A methionine at the end of a helix, its flexible, oily side chain available to a partner, is the most distinctive residue of this site on the FeoA-like domain-containing ferrous iron transporter protein from Halothiobacillus. The binder is an antibody Fv. All structures and outcomes here come from computation, not from experiment.

Target sequence: MRPAHAVRTQTPPDYVLGLATRGTHVRVTGFRGDAVAMEKRLAAMGIRIGSELEIVQHEGSSVVVRVGETRIAIGVALVHRLLVTTIGGSARS

Starting binder: VH: QVQLVQSGAEVKKPGSSVKVSCKASGGTFSDHVISWVRQAPGQGLEWMGGILPAYEVMNYAQKFQGRVTITADESTSTAYMELSSLRSEDTAVYYCARNDFDDDSPTWTMVVWGQGTLVTVSS VL: AIRMTQSPSSVSASVGDRVTITCRASQGINNYLAWYQQKPGRAPKLLISTASTLQSGVPSRFSGGGSGRGFTLTISSLQLEDFATYYCQQYYSSAYTFGQGTKVEIK

Folding the sequences together gives this model.
């Protein structure tokens, strides 16, 4: 548990996954659109609100992320619907 | 009733690739997870990865990262698993299985299984 | 990865015997545990989900128990058709893992 008082109290802006750069660590904050059924199905794939993802690479319009001990390829339809916020890491080119 | 029918057995040389198909019939395809599980002779079950076709999301076990590619063709209701750089240790029966969901509580169990595809890797 | 350890590795039993198989997880997995039966040359068959919920069509002699890290599968009165290998599987994490299997042999 990290003390909240060690960090300024501004909520980091969220953005769609497709904009996250290689090497960035992000946390899933939400989903655009009707999410109820999608959220349950994505949880089986390792993607849920609060999941921490490392951006491994972009492959065309798709994004590859690491979640724990799995690697997840996320297609163009979802990269525009998955909301994340940056939590760490160093951007890589 | 949903059925999963897999492609036939294959014999491969080390260093080559194999692509196994899994055709779903009798139900919906795109909004269910199709998993791939293998079993070497006399060994237990090993999950390789899966795909959720509706959102083009694919997850892979770390052990197979870089060697396995899982895809789907929604127009034919068919999932594919391709394993590259084959070794003799990859000799196994490869199964596809459909995970299930419950509106009240998600259940990620593998309810429907294909018949299995034997892949033999030998020189 | 969450390691799943089954015991025993094998058991020889007679028709009518009570058989208990255990499965232990390397971390807590709540009740996200399934049991599968596999006969030689066949695909696995789901028996139990959520640690204790029998799938439709599974005989009532099968029961599951436990939560957290320790789980059991019990066959209250072994039948000839129960000769098989049994696997537990966690689905708490998306990196699914199976136990190594328990072979039940009919004497």
């Amino acid at each position: 548990m990290r003390p909240a008082h060690a960090v300024r109290t501004q909520t980091p802006p969220d953005y769609v996954l497709g904009l996250a750069t290689r090497g960035t660590h992000v946390r899933v904050t939400g989903f655009r659109g009707d999410a109820v059924a999608m959220e349950k199905r994505l949880a089986a794939m390792g993607i849920r609100i609060g999941s921490e993802l490392e951006i491994v690479q972009h492959e065309g319009s798709s994004v590859v992320v690491r979640v724990g001990e799995t690697r997840i390829a996320i297609g163009v339809a979802l990269v525009h619907r998955l909301l994340v916020t940056t939590i760490g890491g160093s951007a890589r080119s | 009733q949903v059925q999963l029918v897999q492609s036939g057995a294959e014999v491969k040389k080390p260093g080559s690739s194999v692509k196994v198909s899994c055709k779903a019939s009798g139900g919906t395809f795109s909004d269910h997870v199709i998993s791939w599980v293998r079993q070497a002779p006399g060994q237990g079950l090993e999950w390789m990865g899966g795909i959720l076709p509706a959102y083009e999301v694919m997850n892979y076990a770390q052990k197979f990262q870089g060697r396995v590619t899982i895809t789907a063709d929604e127009s034919t209701s068919t999932a594919y698993m391709e394993l590259s750089s084959l070794r003799s240790e990859d000799t196994a029966v490869y199964y596809c299985a459909r995970n299930d969901f419950d509106d009240d509580s998600p259940t990620w169990t593998m309810v429907v299984w294909g018949q299995g595809t034997l892949v033999t890797v030998s020189s | 990865a969450i390691r799943m350890t089954q015991s025993p590795s094998s058991v020889s039993a007679s028709v009518g015997d009570r058989v208990t198989i255990t499965c232990r997880a390397s971390q807590g997995i709540n009740n996200y545990l399934a049991w599968y039966q596999q006969k030689p040359g066949r695909a696995p068959k789901l028996l139990i989900s959520t640690a204790s919920t029998l799938q439709s069509g599974v005989p009532s002699r099968f029961s599951g128990g436990g939560s957290g890290r320790g789980f059991t599968l019990t066959i209250s009165s072994l039948q000839l058709e129960d000769f098989a290998t049994y696997y537990c599987q966690q689905y708490y994490s998306s990196a699914y893992t199976f136990g190594q299997g328990t072979k039940v042999e009919i004497k």

H: and L: mark the binder's heavy and light chains, and unprefixed residues belong to the target. Numbering runs sequentially along each chain, not by an antibody scheme. Each candidate is built from and compared with the parent sequence, the best design so far.

In CDR-H2, H:Leu52 rests against Arg41, Leu42 and Met45, and H:Val57 against Leu42 and Met45. What does H:L52D/H:V57G do to the predicted strength of the complex? It weakens it greatly, and the binder can no longer be placed reliably. Aspartate brings charge to a largely oily patch and glycine removes a side chain from it, so either could be responsible.

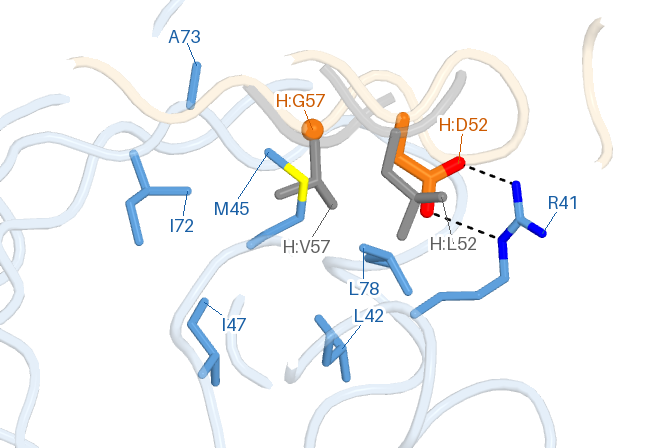
H:L52D/H:V57G beside Arg41, Leu42 and Met45, with old side chains gray, new ones orange and target residues blue. In every panel, a dashed line is a polar contact in that particular model; the description keeps to bonds found in a majority of the models.

H:Val57 covers Leu42 and Met45, while L:Tyr96 in CDR-L3 hydrogen-bonds to the Ala44 backbone. Does H:V57R/L:Y96W render the binder less effective in the model? Yes, far less, with no dependable arrangement of the complex. Arginine is probably too long and charged for valine's place, and tryptophan lacks tyrosine's hydroxyl, but their effects cannot be separated.

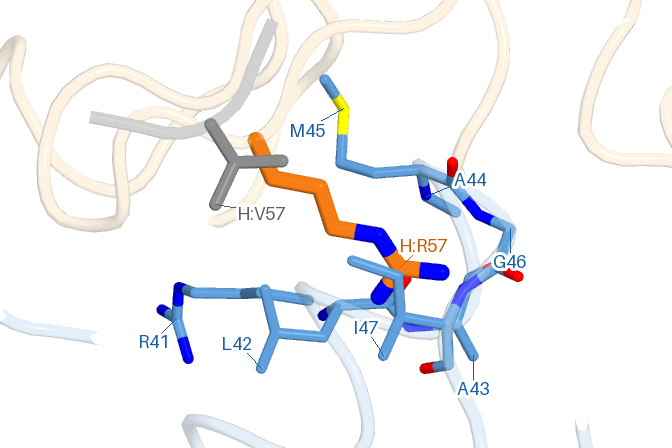
H:V57R overlaid on the parent's pose, near Leu42 and Met45.

H:Asp31 in CDR-H1 lies against Arg41, forming a salt bridge and a hydrogen bond from its own backbone. Does H:D31E reduce predicted binding? No, binding holds. Glutamate keeps these interactions, and L:Ser94 gains a hydrogen bond to Thr70. The position apparently has room for a longer acid but gains nothing from it.

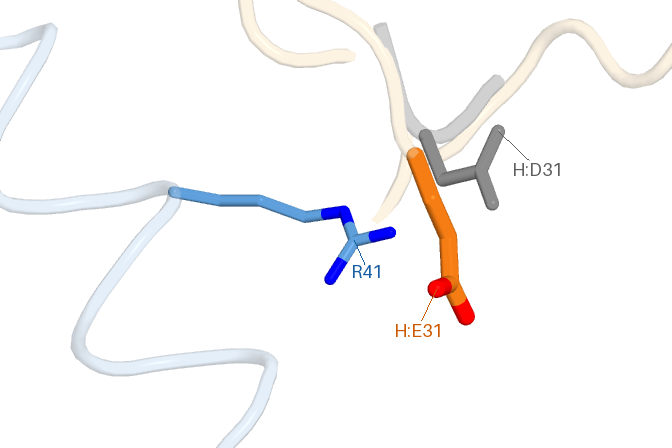
H:D31E next to Arg41.

H:Val33 in CDR-H1 contacts Met45, and L:Ala95 in CDR-L3 only grazes Thr70. What is the computed binding outcome of H:V33W/L:A95L? A large reduction, leaving the binder's placement uncertain. Both replacements add bulk. Tryptophan may crowd Met45, though leucine could also contribute.

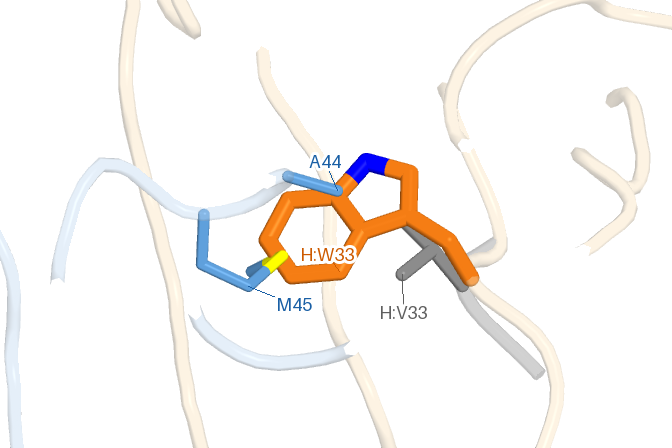
H:V33W overlaid on the parent's pose, near Ala44 and Met45.

H:Asp31 pairs with Arg41, and H:Met58 in CDR-H2 lies against Ala73, the two backbones hydrogen-bonded. What would you expect of H:D31T/H:M58A? Expect much weaker binding, as the model finds no convincing complex. Alanine could still make the backbone bond but offers less surface to Ala73, and threonine's branching might disturb CDR-H1. Neither explanation is tested alone.

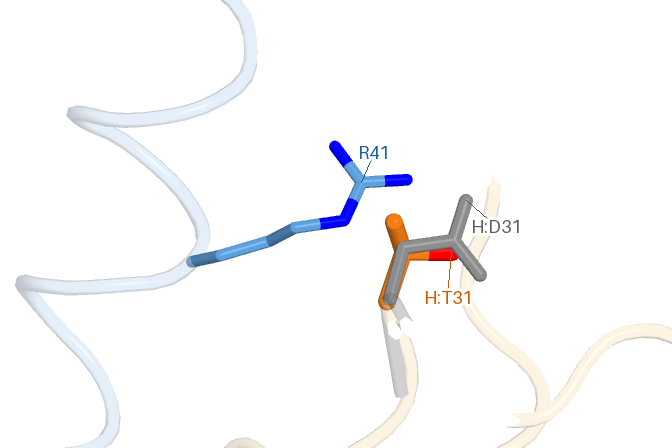
H:D31T overlaid on the parent's pose, beside Arg41.

H:Asp102 in CDR-H3 brushes Lys40, and L:Ser94 in CDR-L3 sits against Met45. What does H:D102S/L:S94R do to the modelled strength of the complex? It weakens it. H:Ser102 makes no lasting contact, and H:Asp31 loses its salt bridge. L:Arg94 meets Gly46 and hydrogen-bonds to the Ala43 backbone, but it also approaches Arg48, where repulsion may outweigh those gains.

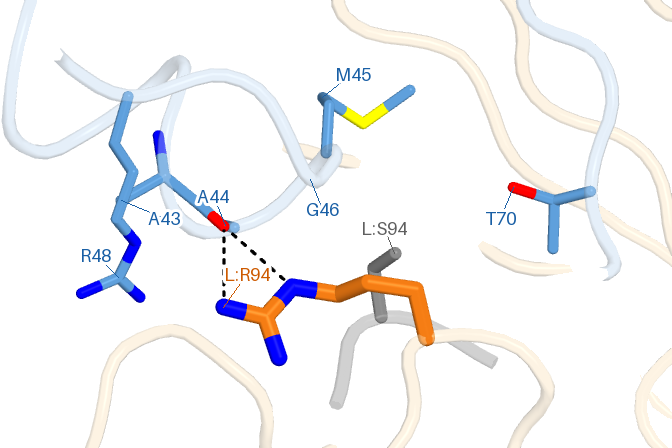
L:S94R among Ala43, Met45, Gly46 and Arg48.

H:Tyr55 in CDR-H2 leans on Met38, and L:Ser94 on Met45. Does H:Y55I/L:S94R make the binder less effective in prediction? Yes, less effective. H:Ile55 reaches Met38, Arg41 and Leu42, but H:Asp31 loses its backbone bond and close fit to Arg41, and H:Val57 leaves Leu42. L:Arg94 again lies by Gly46 and near Arg48. The recurring pair of positive charges is suspect, although isoleucine may share the blame.

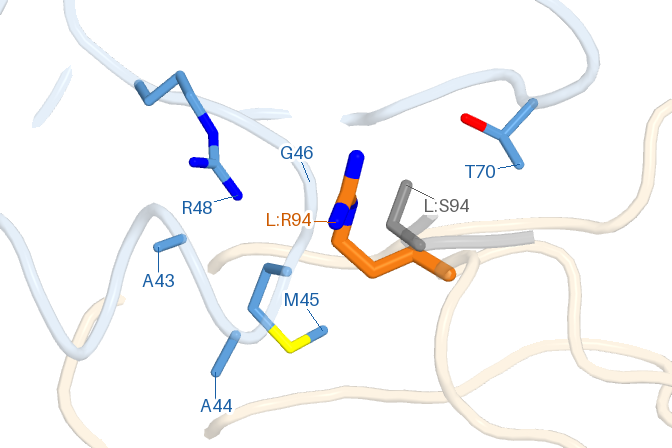
L:S94R near Gly46 and Arg48.

The ring of H:Tyr55 contacts Met38. Does H:Y55F reduce predicted binding? No, it increases it, and this candidate becomes the parent sequence. Phenylalanine nestles among Asp34, Ala35, Met38, Ala77 and Leu78, suggesting that without the hydroxyl the ring settles more easily into this mostly nonpolar patch. H:Asp31 and H:Leu52 also reach Met38, and H:Asn59 hydrogen-bonds to the Met45 backbone. The gain comes even though H:Asp31 loses its salt bridge and snug contact with Arg41, and H:Val57 parts from Leu42.

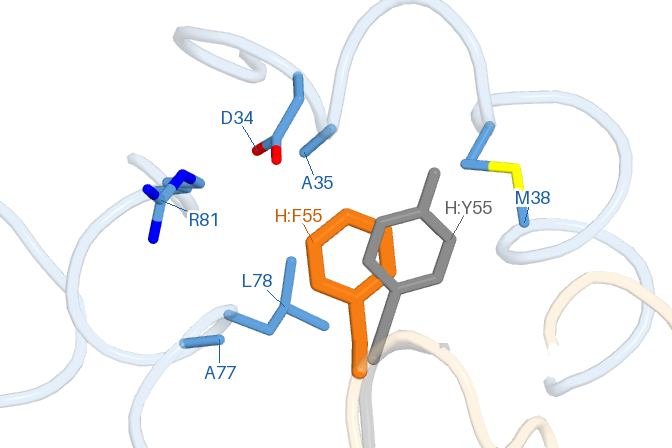
H:Y55F among Asp34, Ala35, Met38, Ala77 and Leu78.

H:Val57 now rests on Met45. What is the predicted binding outcome of H:V57G? A large reduction, with no reliable binding position. This isolates a replacement seen earlier in a pair. Glycine probably leaves a gap beside Met45 and may loosen CDR-H2. Together with the arginine candidate, it suggests a need for a compact hydrophobic side chain.

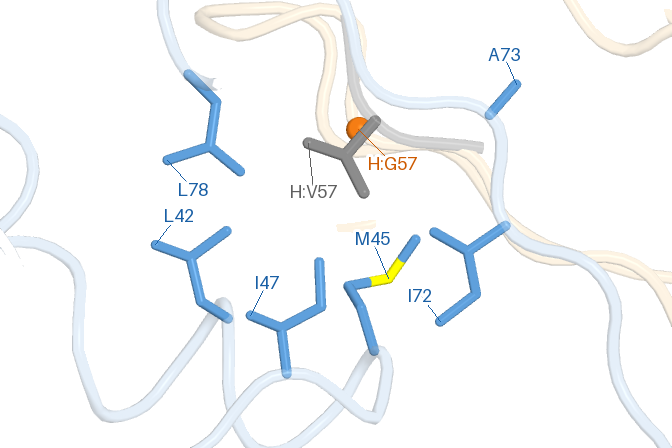
H:V57G overlaid on the parent's pose, near Leu42, Met45 and Ile72.

H:Asp31 now touches Met38 and bonds to Arg41 through its own backbone, while L:Ala95 skims Thr70. What would you expect of H:D31S/L:A95G? Expect roughly unchanged binding. Serine keeps both interactions, and glycine still skims Thr70. A backbone bond needs no particular side chain, so the charge at H:31 seems dispensable in this parent.

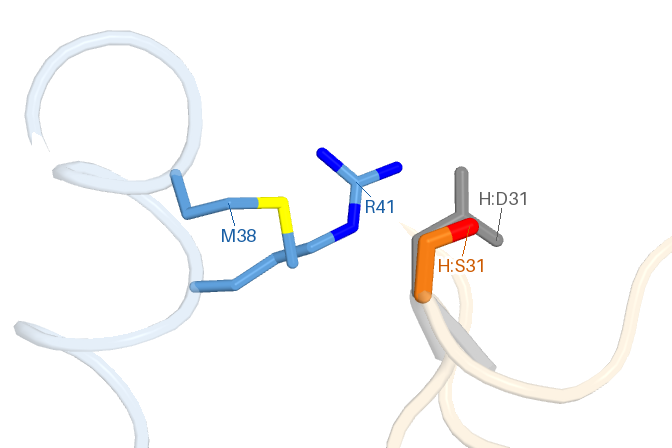
H:D31S beside Met38 and Arg41.

H:Ala54 in CDR-H2 lies just within reach of Met38, as L:Ala95 does of Thr70. What does H:A54I/L:A95P do to the computed strength of the complex? It strengthens it, and both replacements are carried forward. H:Ile54 still only grazes Met38, which H:Leu52 no longer contacts. L:Pro95 and H:Gln62 meet Glu69, L:Ser94 presses against Thr70, and the L:Tyr92 backbone hydrogen-bonds to Arg48. Proline may hold CDR-L3 in a useful shape, but its share of the gain is not isolated.

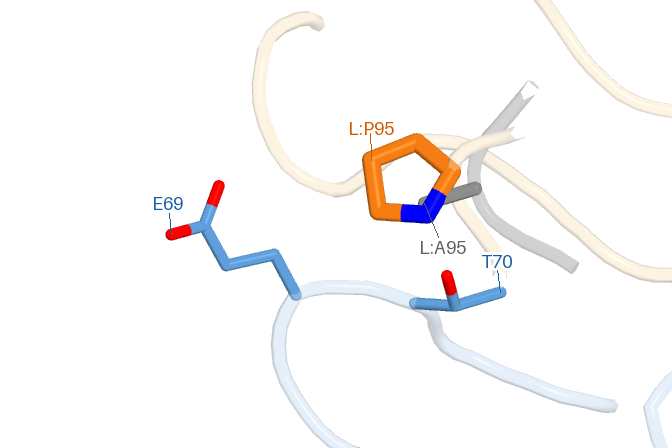
L:A95P beside Glu69 and Thr70.

H:Leu52 spans Arg41, Leu42 and Met45, and L:Ser94 both touches and hydrogen-bonds to Thr70. Does H:L52I/L:S94R render the modelled binder less effective? Yes, far less, and its position becomes doubtful. Arginine replaces the hydroxyl that suits Thr70 and may again face Arg48. Isoleucine branches closer to the backbone than leucine and might fit the helix poorly, so both remain suspects.

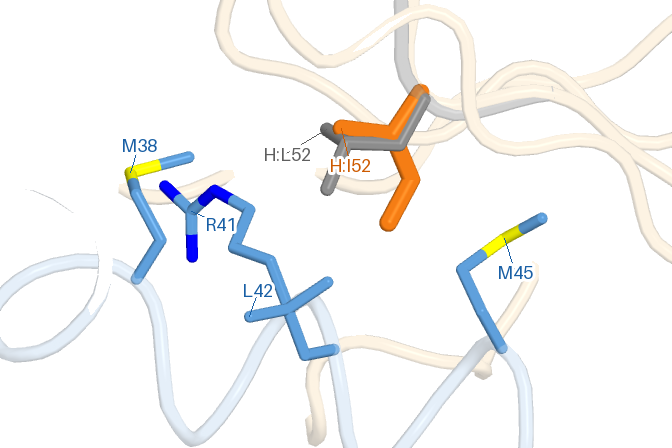
H:L52I overlaid on the parent's pose, near Arg41, Leu42 and Met45.

H:Ile54 makes only glancing contact with Met38. Does H:I54L reduce predicted binding? No, binding holds, and the parent sequence stays. Leucine fits more closely against Met38, H:Leu52 regains that residue, and H:Phe101 contacts Ala44. The added contacts bring no clear benefit, suggesting that this position accepts either shape.

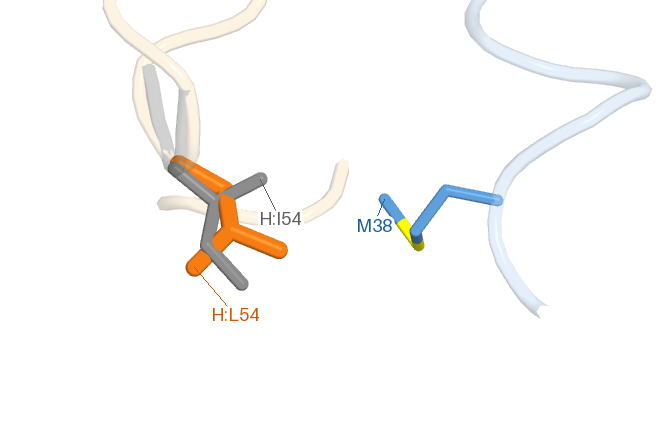
H:I54L next to Met38.

H:Asn59 in CDR-H2 lies against Met45 and hydrogen-bonds to its backbone, while H:Asn99 in CDR-H3 brushes Ala44. What is the computed binding outcome of H:N59S/H:N99L? An improvement, giving a new parent sequence. Serine keeps the hydrogen bond with less bulk, and leucine still only brushes Ala44. H:Phe101 contacts Ala44 and the backbones of H:Asp102 and H:Ser105 bond to Lys40, although L:Tyr96 loses a bond to the Gly46 backbone. CDR-H3 may be better seated, but neither replacement can take sole credit.

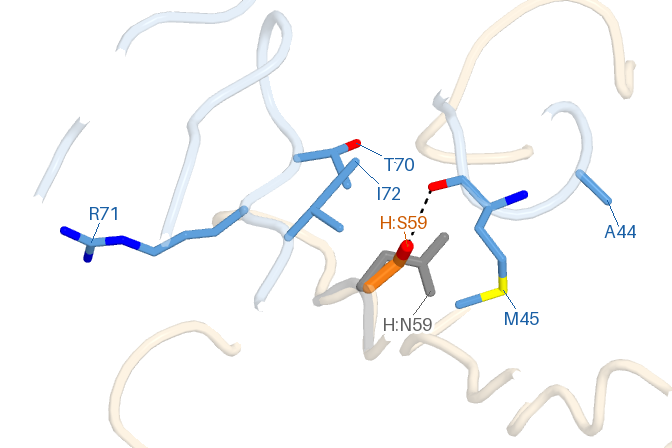
H:N59S near Ala44, Met45 and Arg71.

H:Gly50 in CDR-H2 is at the fringe of Met45, and H:Leu99 at the fringe of Ala44. What would you expect of H:G50V/H:L99E? Expect weaker binding. H:Val50 contacts Met45, H:Glu99 forms a salt bridge with Arg41, and H:His32 hydrogen-bonds to that arginine. However, H:Ser59 switches from the Met45 backbone to that of Arg71, and the backbone pairings of H:Tyr60 with Arg71 and H:Gln62 with Glu69 disappear. The new contacts seem to cost the binder its alignment along the target's strand.

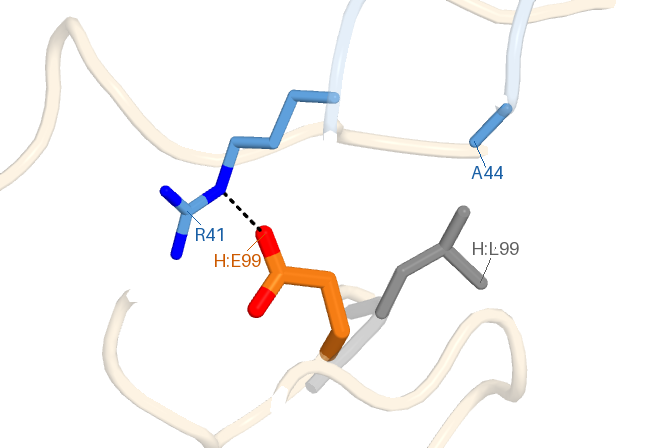
H:L99E near Arg41 and Ala44.

H:Ile51 in CDR-H2 hardly reaches Met45, while H:Met58 lies against Ala73 and pairs with its backbone. What does H:I51L/H:M58Y do to the predicted strength of the complex? Nothing notable, so neither replacement is kept. Leucine remains marginal, and tyrosine preserves both interactions with Ala73. Either sizeable side chain can apparently cover the alanine while the backbone does the bonding.

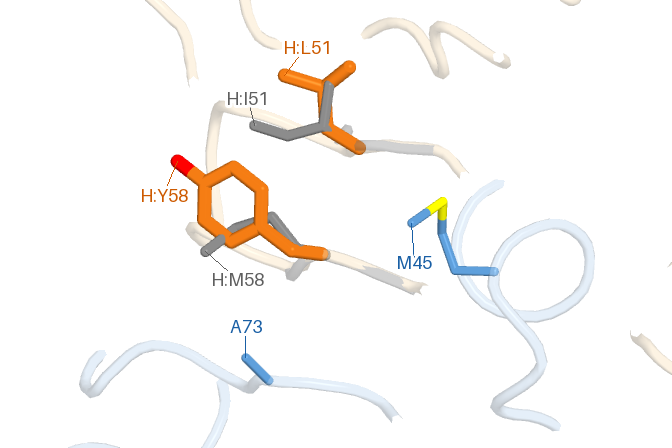
H:I51L/H:M58Y near Met45 and Ala73.

The best design overall carries H:A54I/H:Y55F/H:N59S/H:N99L/L:A95P. It is predicted to bind far better than the starting binder, and its interface is modelled with confidence.

Final binder: VH: QVQLVQSGAEVKKPGSSVKVSCKASGGTFSDHVISWVRQAPGQGLEWMGGILPIFEVMSYAQKFQGRVTITADESTSTAYMELSSLRSEDTAVYYCARLDFDDDSPTWTMVVWGQGTLVTVSS VL: AIRMTQSPSSVSASVGDRVTITCRASQGINNYLAWYQQKPGRAPKLLISTASTLQSGVPSRFSGGGSGRGFTLTISSLQLEDFATYYCQQYYSSPYTFGQGTKVEIK

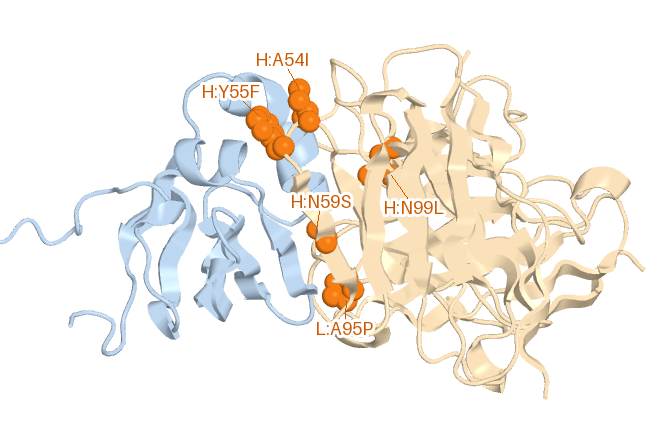
The whole final complex, with the target pale blue, the binder pale orange and side chains that differ from the start as orange spheres.

The predictions favor a close hydrophobic fit around Met45, supplied by valines at H:33 and H:57 and leucine at H:52. They also favor phenylalanine at H:55, in the patch by Met38, Ala77 and Leu78. H:Phe101 and H:Trp108 cover Ala44, and L:Tyr96 hydrogen-bonds to the Ala43 and Ala44 backbone.

Much of the remaining interface is backbone pairing: H:55 and H:56 with Gly75, H:58 with Ala73, H:60 with Arg71 and H:62 with Glu69. The CDR-H3 backbone also bonds to Lys40. The favored design supports these with serines at H:59 and L:94, proline at L:95 and leucine at H:99, while H:31, H:51, H:54 and H:58 allow some variation.

The predictions argue most clearly against removing the side chain at H:57. From paired replacements, they also caution against charge or extra bulk around Met45, arginine at L:94 near Arg48, and a salt bridge to Arg41 gained at the expense of backbone pairing.